The binder covered one face of an acylphosphatase from the Parcubacteria group, made up of an exposed helix, the loop that follows it and a strand near the C-terminus. The binder was a nanobody, and both chains are numbered sequentially here, without an antibody numbering scheme.

Target: MGAAKRLVARVYGEVQGVSFRSFVAKKAWELGLTGFVRNETDGTVYLEAEGEEEKLEDLVAACREGNPYARIRDVRTELGETLKKFEGFTIA

Starting nanobody: QVQLQESGGGVVGPGGSLRLACAFSGRVDLISAAAWFRQTPGEERDFVAAIDGSGGSTSYGDFVEGRFTITRDNAKNTVNLQMNFLKPEDTADYYCAAYSPDNTGKANSYWGQGTQVTVSS

Modelled complex:
């Protein structure tokens, strides 16, 4: 059981307008992760999540799989140890 | 350790209003952020709204379009969802969820059993 980490991720593909942010938020709430997810003007989805590293890896795996409506081309991630200490997980 | 009980669902015509409540029991001192999700048969749960521990910060799903308001009353240990201008598309089971953070930076999540909202045309 390690210290909490902060994930930064950007999801590429057909990921906007397909309920993908809601899918991410649902997974984050199920995994006990805090943070946020948002659409970006370049068509990507950006998210930050904090919590146990194993659960963050599960969230990344969920993003790579996607929901039935999204088409995931790539997920780029960065993991760090500096926390922003979000409250809950929100759609921004 | 924490239990969540939804209430307030029912049947209403299009354009109508309902107020959902989520009551926390057990170790309610551990609850921080809370949220509402909804689910239609054969679909995954959709994010509806979230509220932080103080009640000062809220977030809503796009389909809400300003029609719903999440609030909390920490003295009564409740989180509420006021739903106005309801549409048939809002028909779903509505679930509340809550976070209980621990001192290691991770959180436990808790879910209620759901309350049905039906908007019949």

At the outset, the target's Trp29 lay among the nanobody's Ala35, Phe37, Ala97, Tyr99 and Trp111. Framework residues ran along the rest of the helix, CDR2 met the target's Glu87, Thr90 and Ile91, and CDR3 covered the loop around its Gly32. Each mutant was made from the best design so far, the parent, and compared with it. All structures and binding effects were computed, and would take experiments to confirm.

The first mutant, D29S, changed a CDR1 aspartate that had no steady contact with the target. Predicted binding was essentially unchanged, and the parent was kept. Serine found no partner either, so the charge here probably mattered little.

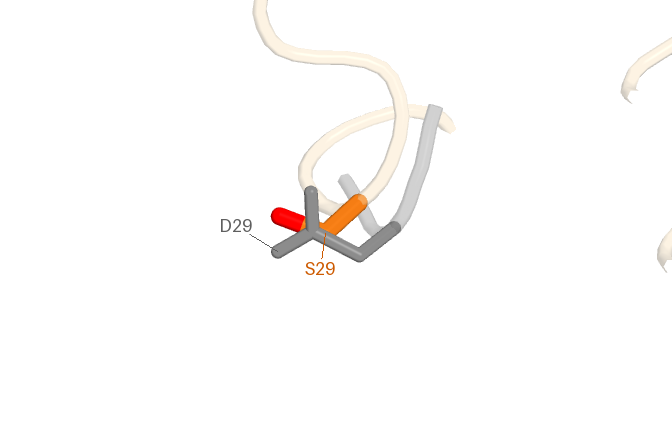
The D29S site, with no target residue near enough to draw; close-ups show old side chains in gray, new ones in orange and target residues in blue. These views use one predicted model apiece and draw its polar contacts as dashes; only those that persist from model to model count as bonds in the text.

A97R and T104S were made together in CDR3, where Ala97 rested against the target's Trp29 and Thr104 grazed its Ala4. Predicted binding was far weaker, and the complex could not be modelled with confidence. Arginine may have been too long for the space beside the indole ring, though it was not tested alone.

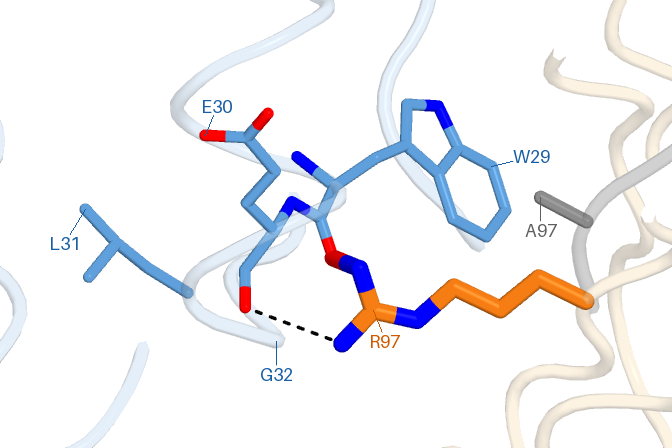
A97R with the target's Trp29, Glu30, Leu31 and Gly32.

The next mutant combined A33I and D52E. Ala33 of CDR1 brushed the target's Trp29, Glu87 and Gly88, while Asp52 of CDR2 sat against Glu87 despite their shared charge. This pair made predicted binding much weaker and gave no reliable pose. Isoleucine could have crowded the site, and glutamate preserved the charge conflict.

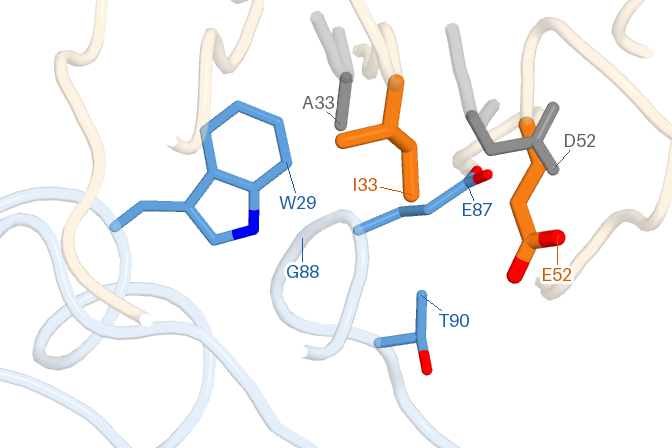
A33I and D52E near the target's Trp29, Glu87, Gly88 and Thr90.

Y99H and S109F both altered CDR3. Tyr99 hydrogen-bonded to the target's backbone at Ala28 and Leu33 and lay against Trp29, Gly32, Leu33, Thr34 and Gly88; Ser109 bonded to the backbone of Trp29. Predicted binding was stronger, and this mutant became the parent. His99 now made the bond to the Trp29 backbone, and Phe109 lay over Trp29 and Glu30. The nanobody's Trp111 traded Trp29 for contact with Lys26 and a hydrogen bond to Glu30, while its Ala33 settled against Trp29 and Ala97 drew away. The pair may have worked by retaining a backbone bond while adding aromatic cover to the helix end.

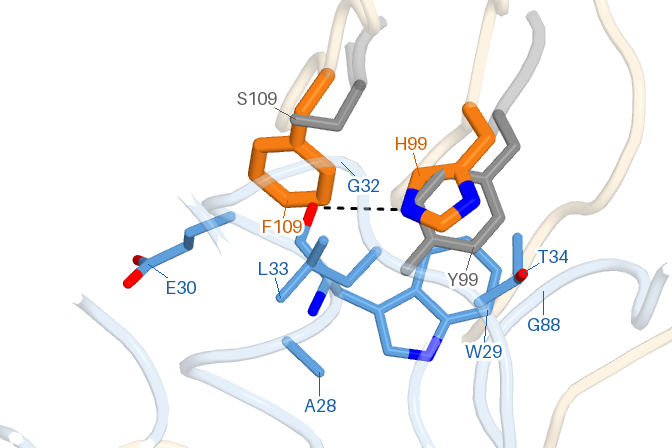
Y99H and S109F around the target's Trp29, Glu30 and Gly32.

L30F changed a CDR1 leucine with no lasting target contact, and its companion K106R changed a CDR3 lysine that only skimmed the target's Met1 and Glu52. The mutant had stronger predicted binding, so both replacements were carried forward. Arg106 formed a salt bridge with Glu52, while Phe30 stayed out of the interface. The bridge was the likelier explanation, although an indirect effect of Phe30 could not be excluded.

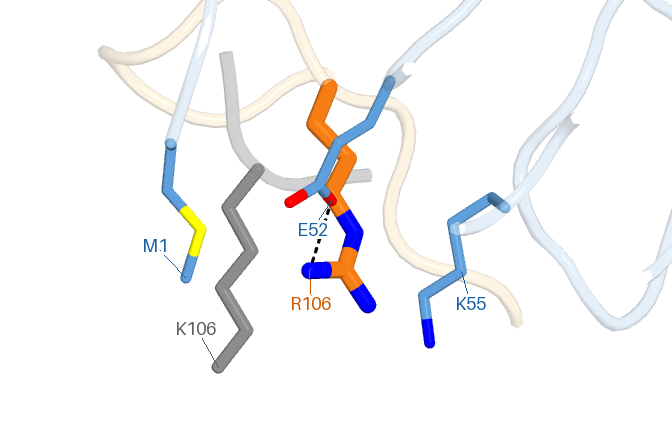
K106R with the target's Met1, Glu52 and Lys55.

A107Y and F109K replaced the CDR3 residues lying on the target's Gly32 and on its Trp29 and Glu30, respectively. Predicted binding became far weaker, and the parent stayed. Tyr107 reached Thr34, while Lys109 left Trp29 to lie along Glu30, Leu31 and Gly32. The nanobody's Trp111 also lost its hold on Lys26 and Glu30. Uncovering the tryptophan was a plausible cost, but the tyrosine's share was unknown.

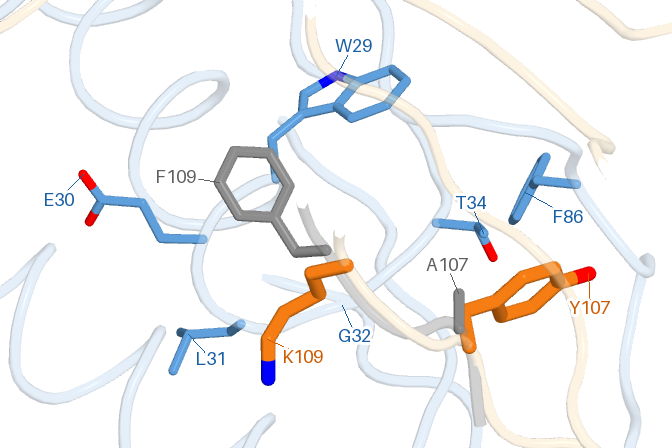
F109K and A107Y near the target's Trp29, Glu30, Gly32 and Thr34.

S59A was paired with F109Y. Ser59 of CDR2 touched the target's Thr90 and hydrogen-bonded to the Ile91 backbone, while Phe109 covered Trp29 and Glu30. The result was much weaker predicted binding. Ala59 touched Ile91 but had no hydroxyl to bond with. Tyr109 bonded to the Glu30 backbone and left Trp29, and the nanobody's His99 lost its bond to that residue. Removing one hydroxyl or adding the other could each have been responsible.

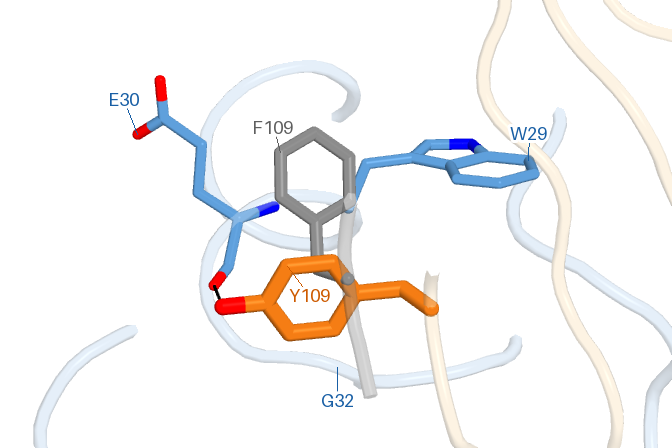
F109Y with the target's Trp29, Glu30 and Gly32.

F109R, made alone, exchanged the ring on the target's Trp29 and Glu30 for a long, positive side chain. Predicted binding was far weaker. Arg109 bonded to the Glu30 backbone and stretched along Leu31 and Gly32, forming no salt bridge. The nanobody's His99, Phe47 and Glu43 lost their hydrogen bonds to Trp29, Ser22 and Tyr69, respectively. This suggested that the phenyl ring on Trp29 helped seat the whole interface.

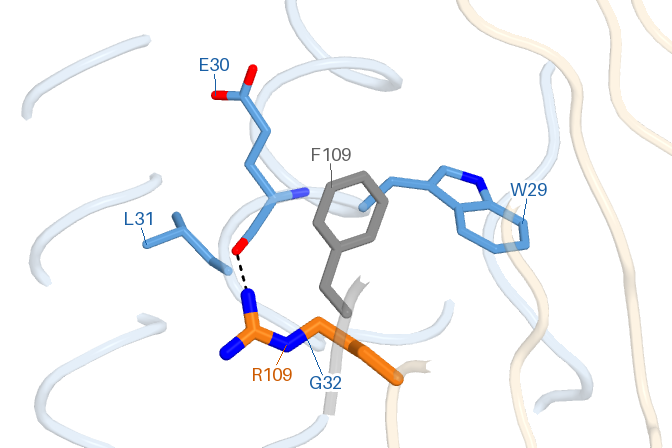
F109R beside the target's Trp29, Glu30, Leu31 and Gly32.

A35Y and A50H put rings in place of two alanines. Ala35 of CDR1 lay against the target's Trp29, and Ala50 of CDR2 lightly touched Trp29, Phe89 and Thr90. Much weaker binding was predicted, with no dependable pose. One or both rings probably took up room that the tryptophan needed.

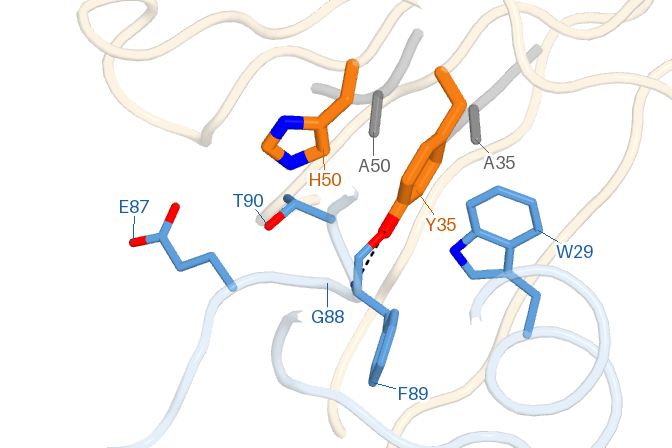
A50H and A35Y near the target's Trp29, Phe89 and Thr90.

G53Y changed the CDR2 glycine whose backbone hydrogen-bonded to the target's Glu87. It left predicted binding far weaker. The tyrosine only grazed Glu87, which bonded to the nanobody's Ser54 instead, and both Ala33 and His99 loosened their hold on Trp29. Glycine may have permitted a close approach that a large side chain prevented.

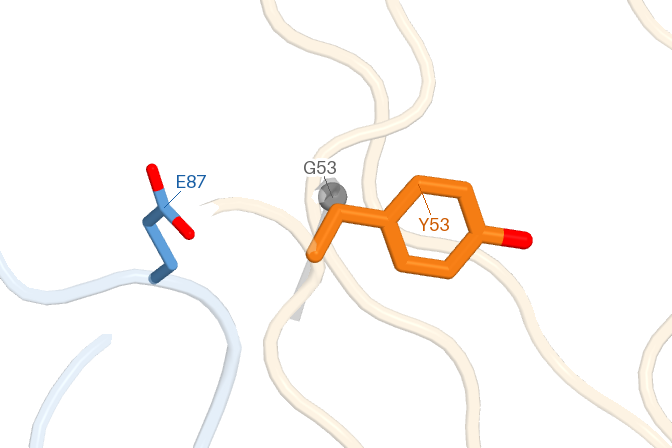
G53Y beside the target's Glu87.

S59W and H99L replaced two residues that bonded to the target's backbone, Ser59 at Ile91 and His99 at Trp29. Predicted binding was again much weaker, and no trustworthy pose emerged. Leucine cannot make a side-chain hydrogen bond and tryptophan is far bulkier than serine, so either could have disrupted an anchor.

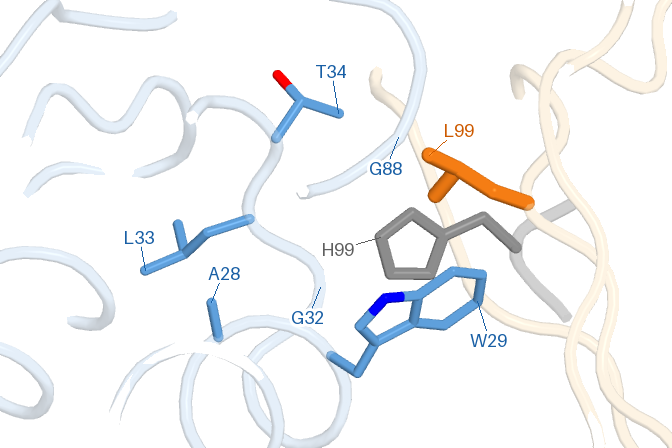
H99L near the target's Ala28, Trp29, Gly32 and Leu33.

Another mutant joined D52E, at the aspartate against the target's Glu87, with F109H, at the ring over Trp29 and Glu30. Its predicted binding was far weaker than the parent's. Glu52 of the nanobody reached Thr90 but remained beside the like-charged Glu87. His109 touched only Gly32, and His99 lost its backbone bond. A smaller, more polar ring seemed a poor cover for the tryptophan, though the longer acid may also have contributed.

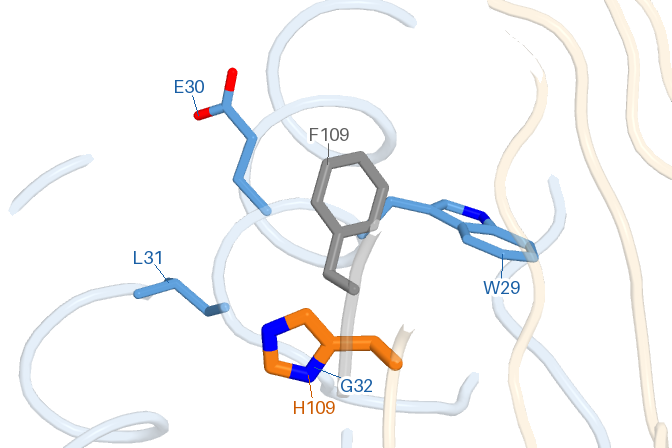
F109H with the target's Trp29, Glu30, Leu31 and Gly32.

A107R lengthened the CDR3 alanine that rested on the target's Gly32. Stronger binding was predicted, and this mutant became the parent. Arg107 kept the Gly32 contact and added Thr34, with no new salt bridge and no contacts lost elsewhere. The gain probably came from extra packing. Tyrosine had also reached Thr34, but without keeping Gly32 and in the company of F109K.

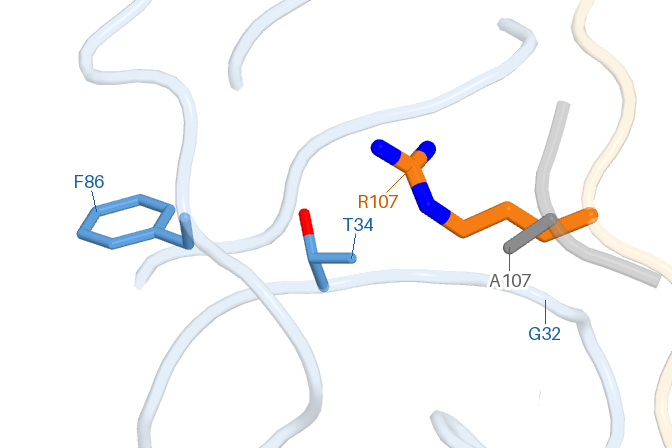
A107R with the target's Gly32, Thr34 and Phe86.

S32N and A33L enlarged neighbors in CDR1, where Ser32 brushed the target's Glu87 and Ala33 lay against Trp29. Together they gave far weaker predicted binding, and the nanobody could not be placed reliably. As with isoleucine, crowding at position 33 was a reasonable guess, but the asparagine's part was unresolved.

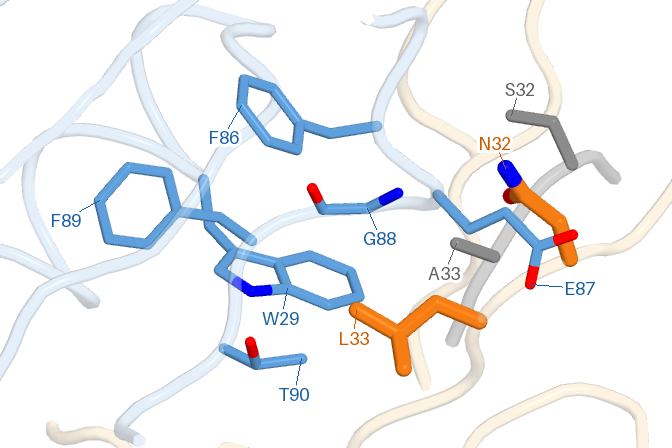
A33L and S32N near the target's Trp29, Glu87 and Gly88.

G105F changed a CDR3 glycine that skimmed the target's Met1, and was accompanied by F109K at the ring covering Trp29 and Glu30. Predicted binding proved much weaker. Phe105 found the target's Ala3 and Ala4, but Lys109 touched only Leu31 and Gly32. The nanobody's Ala33 left Trp29, and Trp111 lost its bond to Glu30. The new contacts apparently could not offset a loosened grip on the helix.

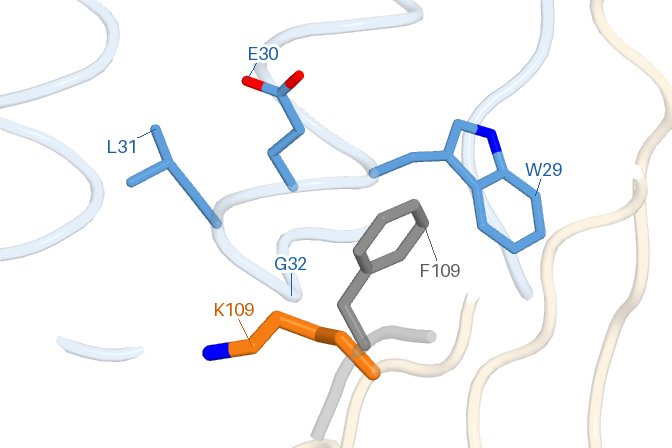
F109K beside the target's Trp29, Glu30, Leu31 and Gly32.

A50V and R106N replaced the alanine lightly touching the target's Trp29, Phe89 and Thr90 and the arginine paired with its Glu52. Predicted binding was far weaker. Val50 pressed on Thr90, while Asn106 lost the salt bridge and merely brushed Met1. The nanobody shifted, giving up its hydrogen bonds to Ser22 and Tyr69. Added bulk, lost charge or both could have moved it.

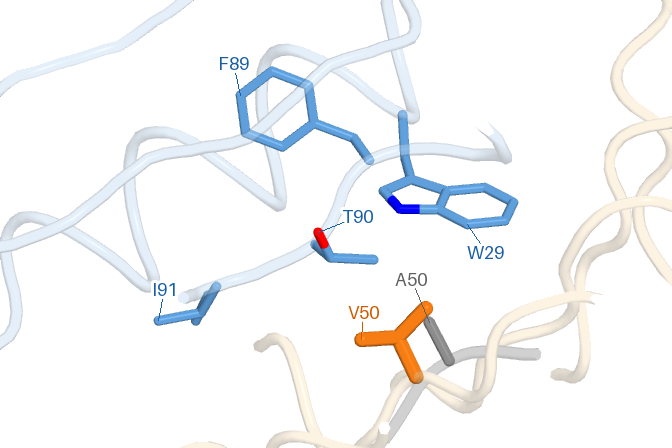
A50V with the target's Trp29, Phe89, Thr90 and Ile91.

A33K and D52P changed the alanine on the target's Trp29 and the aspartate beside its Glu87. This mutant showed much weaker predicted binding and no convincing pose. Proline removed the charge conflict but may have distorted CDR2, while lysine put a long, charged chain into what looked like a tight space.

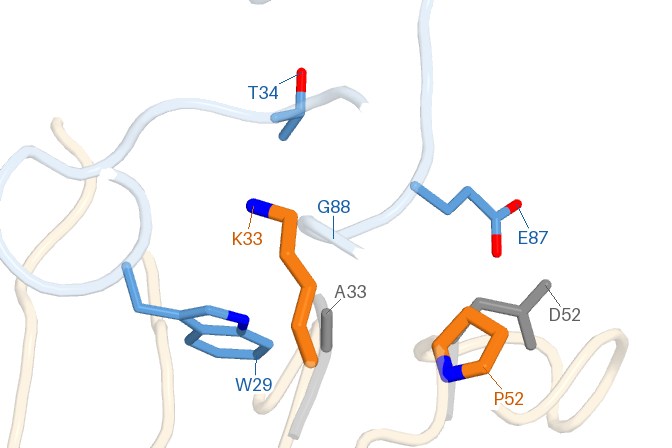
A33K and D52P near the target's Trp29, Thr34, Glu87 and Gly88.

S59T and F109W were conservative replacements of the serine bonded to the target's Ile91 and the phenylalanine on its Trp29 and Glu30. Far weaker binding was predicted, and the pose was too uncertain to read contacts from. Hydroxyl and aromatic character were both preserved, which hinted that shape mattered at one or both sites.

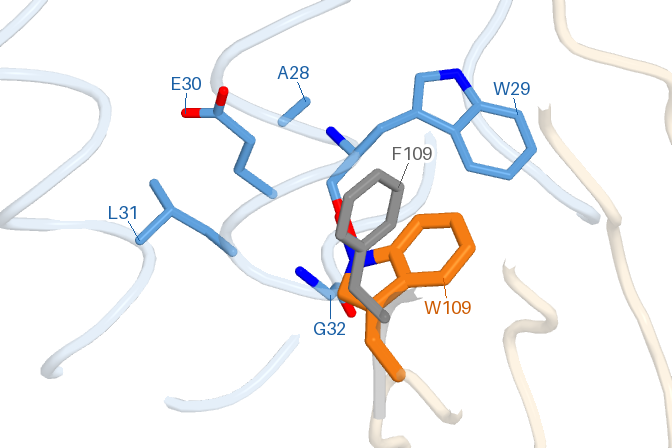
F109W near the target's Ala28, Trp29, Glu30 and Gly32.

A34L in CDR1 and A50L in CDR2 enlarged two alanines that grazed the target's Trp29, with Ala50 also near Phe89 and Thr90. Predicted binding was much weaker, and the parent was retained. Leu34 still hardly touched the target, whereas Leu50 pressed on Trp29 and Thr90. The nanobody shifted and lost its bonds to Ser22 and Tyr69, as it had with valine at position 50, suggesting that bulk there pushed it out of place.

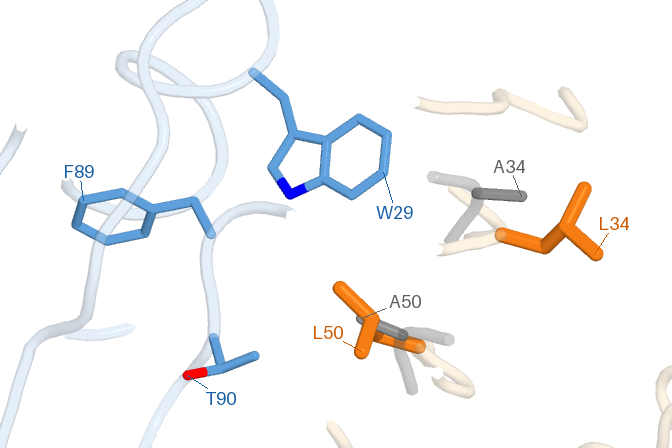
A50L and A34L with the target's Trp29, Phe89 and Thr90.

The best design overall was the A107R mutant, which also carried L30F, Y99H, K106R and S109F. Its interface was modelled with confidence, and its predicted binding was far stronger than that of the starting nanobody.

Final nanobody: QVQLQESGGGVVGPGGSLRLACAFSGRVDFISAAAWFRQTPGEERDFVAAIDGSGGSTSYGDFVEGRFTITRDNAKNTVNLQMNFLKPEDTADYYCAAHSPDNTGRRNFYWGQGTQVTVSS

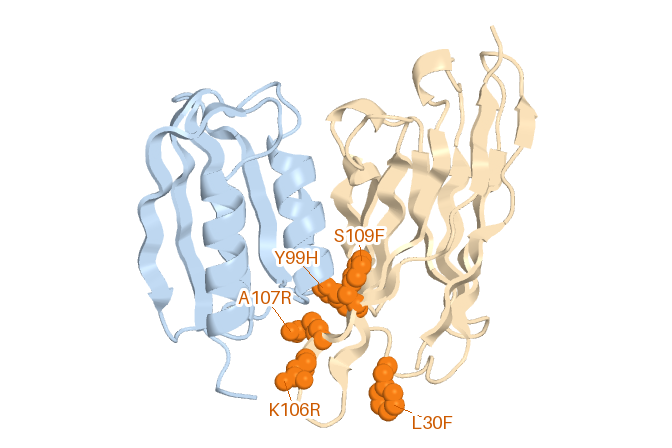
The final complex, with the target in pale blue, the nanobody in pale orange and the side chains that differ from the start as orange spheres.

The predictions favored a binder built around the target's Trp29, with small residues at nanobody positions 33, 35 and 50, Phe37 alongside, His99 bonding to the tryptophan's backbone and Phe109 covering it. At the edge of the site they favored arginines, one at 106 to pair with the target's Glu52 and one at 107 to lie across Gly32 and Thr34. In CDR2 they favored keeping Gly53 against the target's Glu87 and Ser59 bonded to its Ile91. The framework completed the modelled interface, with Phe47 on the target's Ser22, Ala25 and Ile91, Trp111 on Lys26 and Glu30, Asp62 paired with Arg21, and Glu43 bonded to Tyr69.

The predictions argued against enlarging the alanines around Trp29, including Ala97, putting a bulky residue at 53, giving up the backbone bonds from 59 and 99, or exchanging Phe109 for a charged residue or another ring. Of these warnings, only G53Y and F109R were tested singly, and the rest were inferred from paired replacements. The charge conflict between the nanobody's Asp52 and the target's Glu87 remained, and no mutant carrying glutamate or proline there had stronger predicted binding.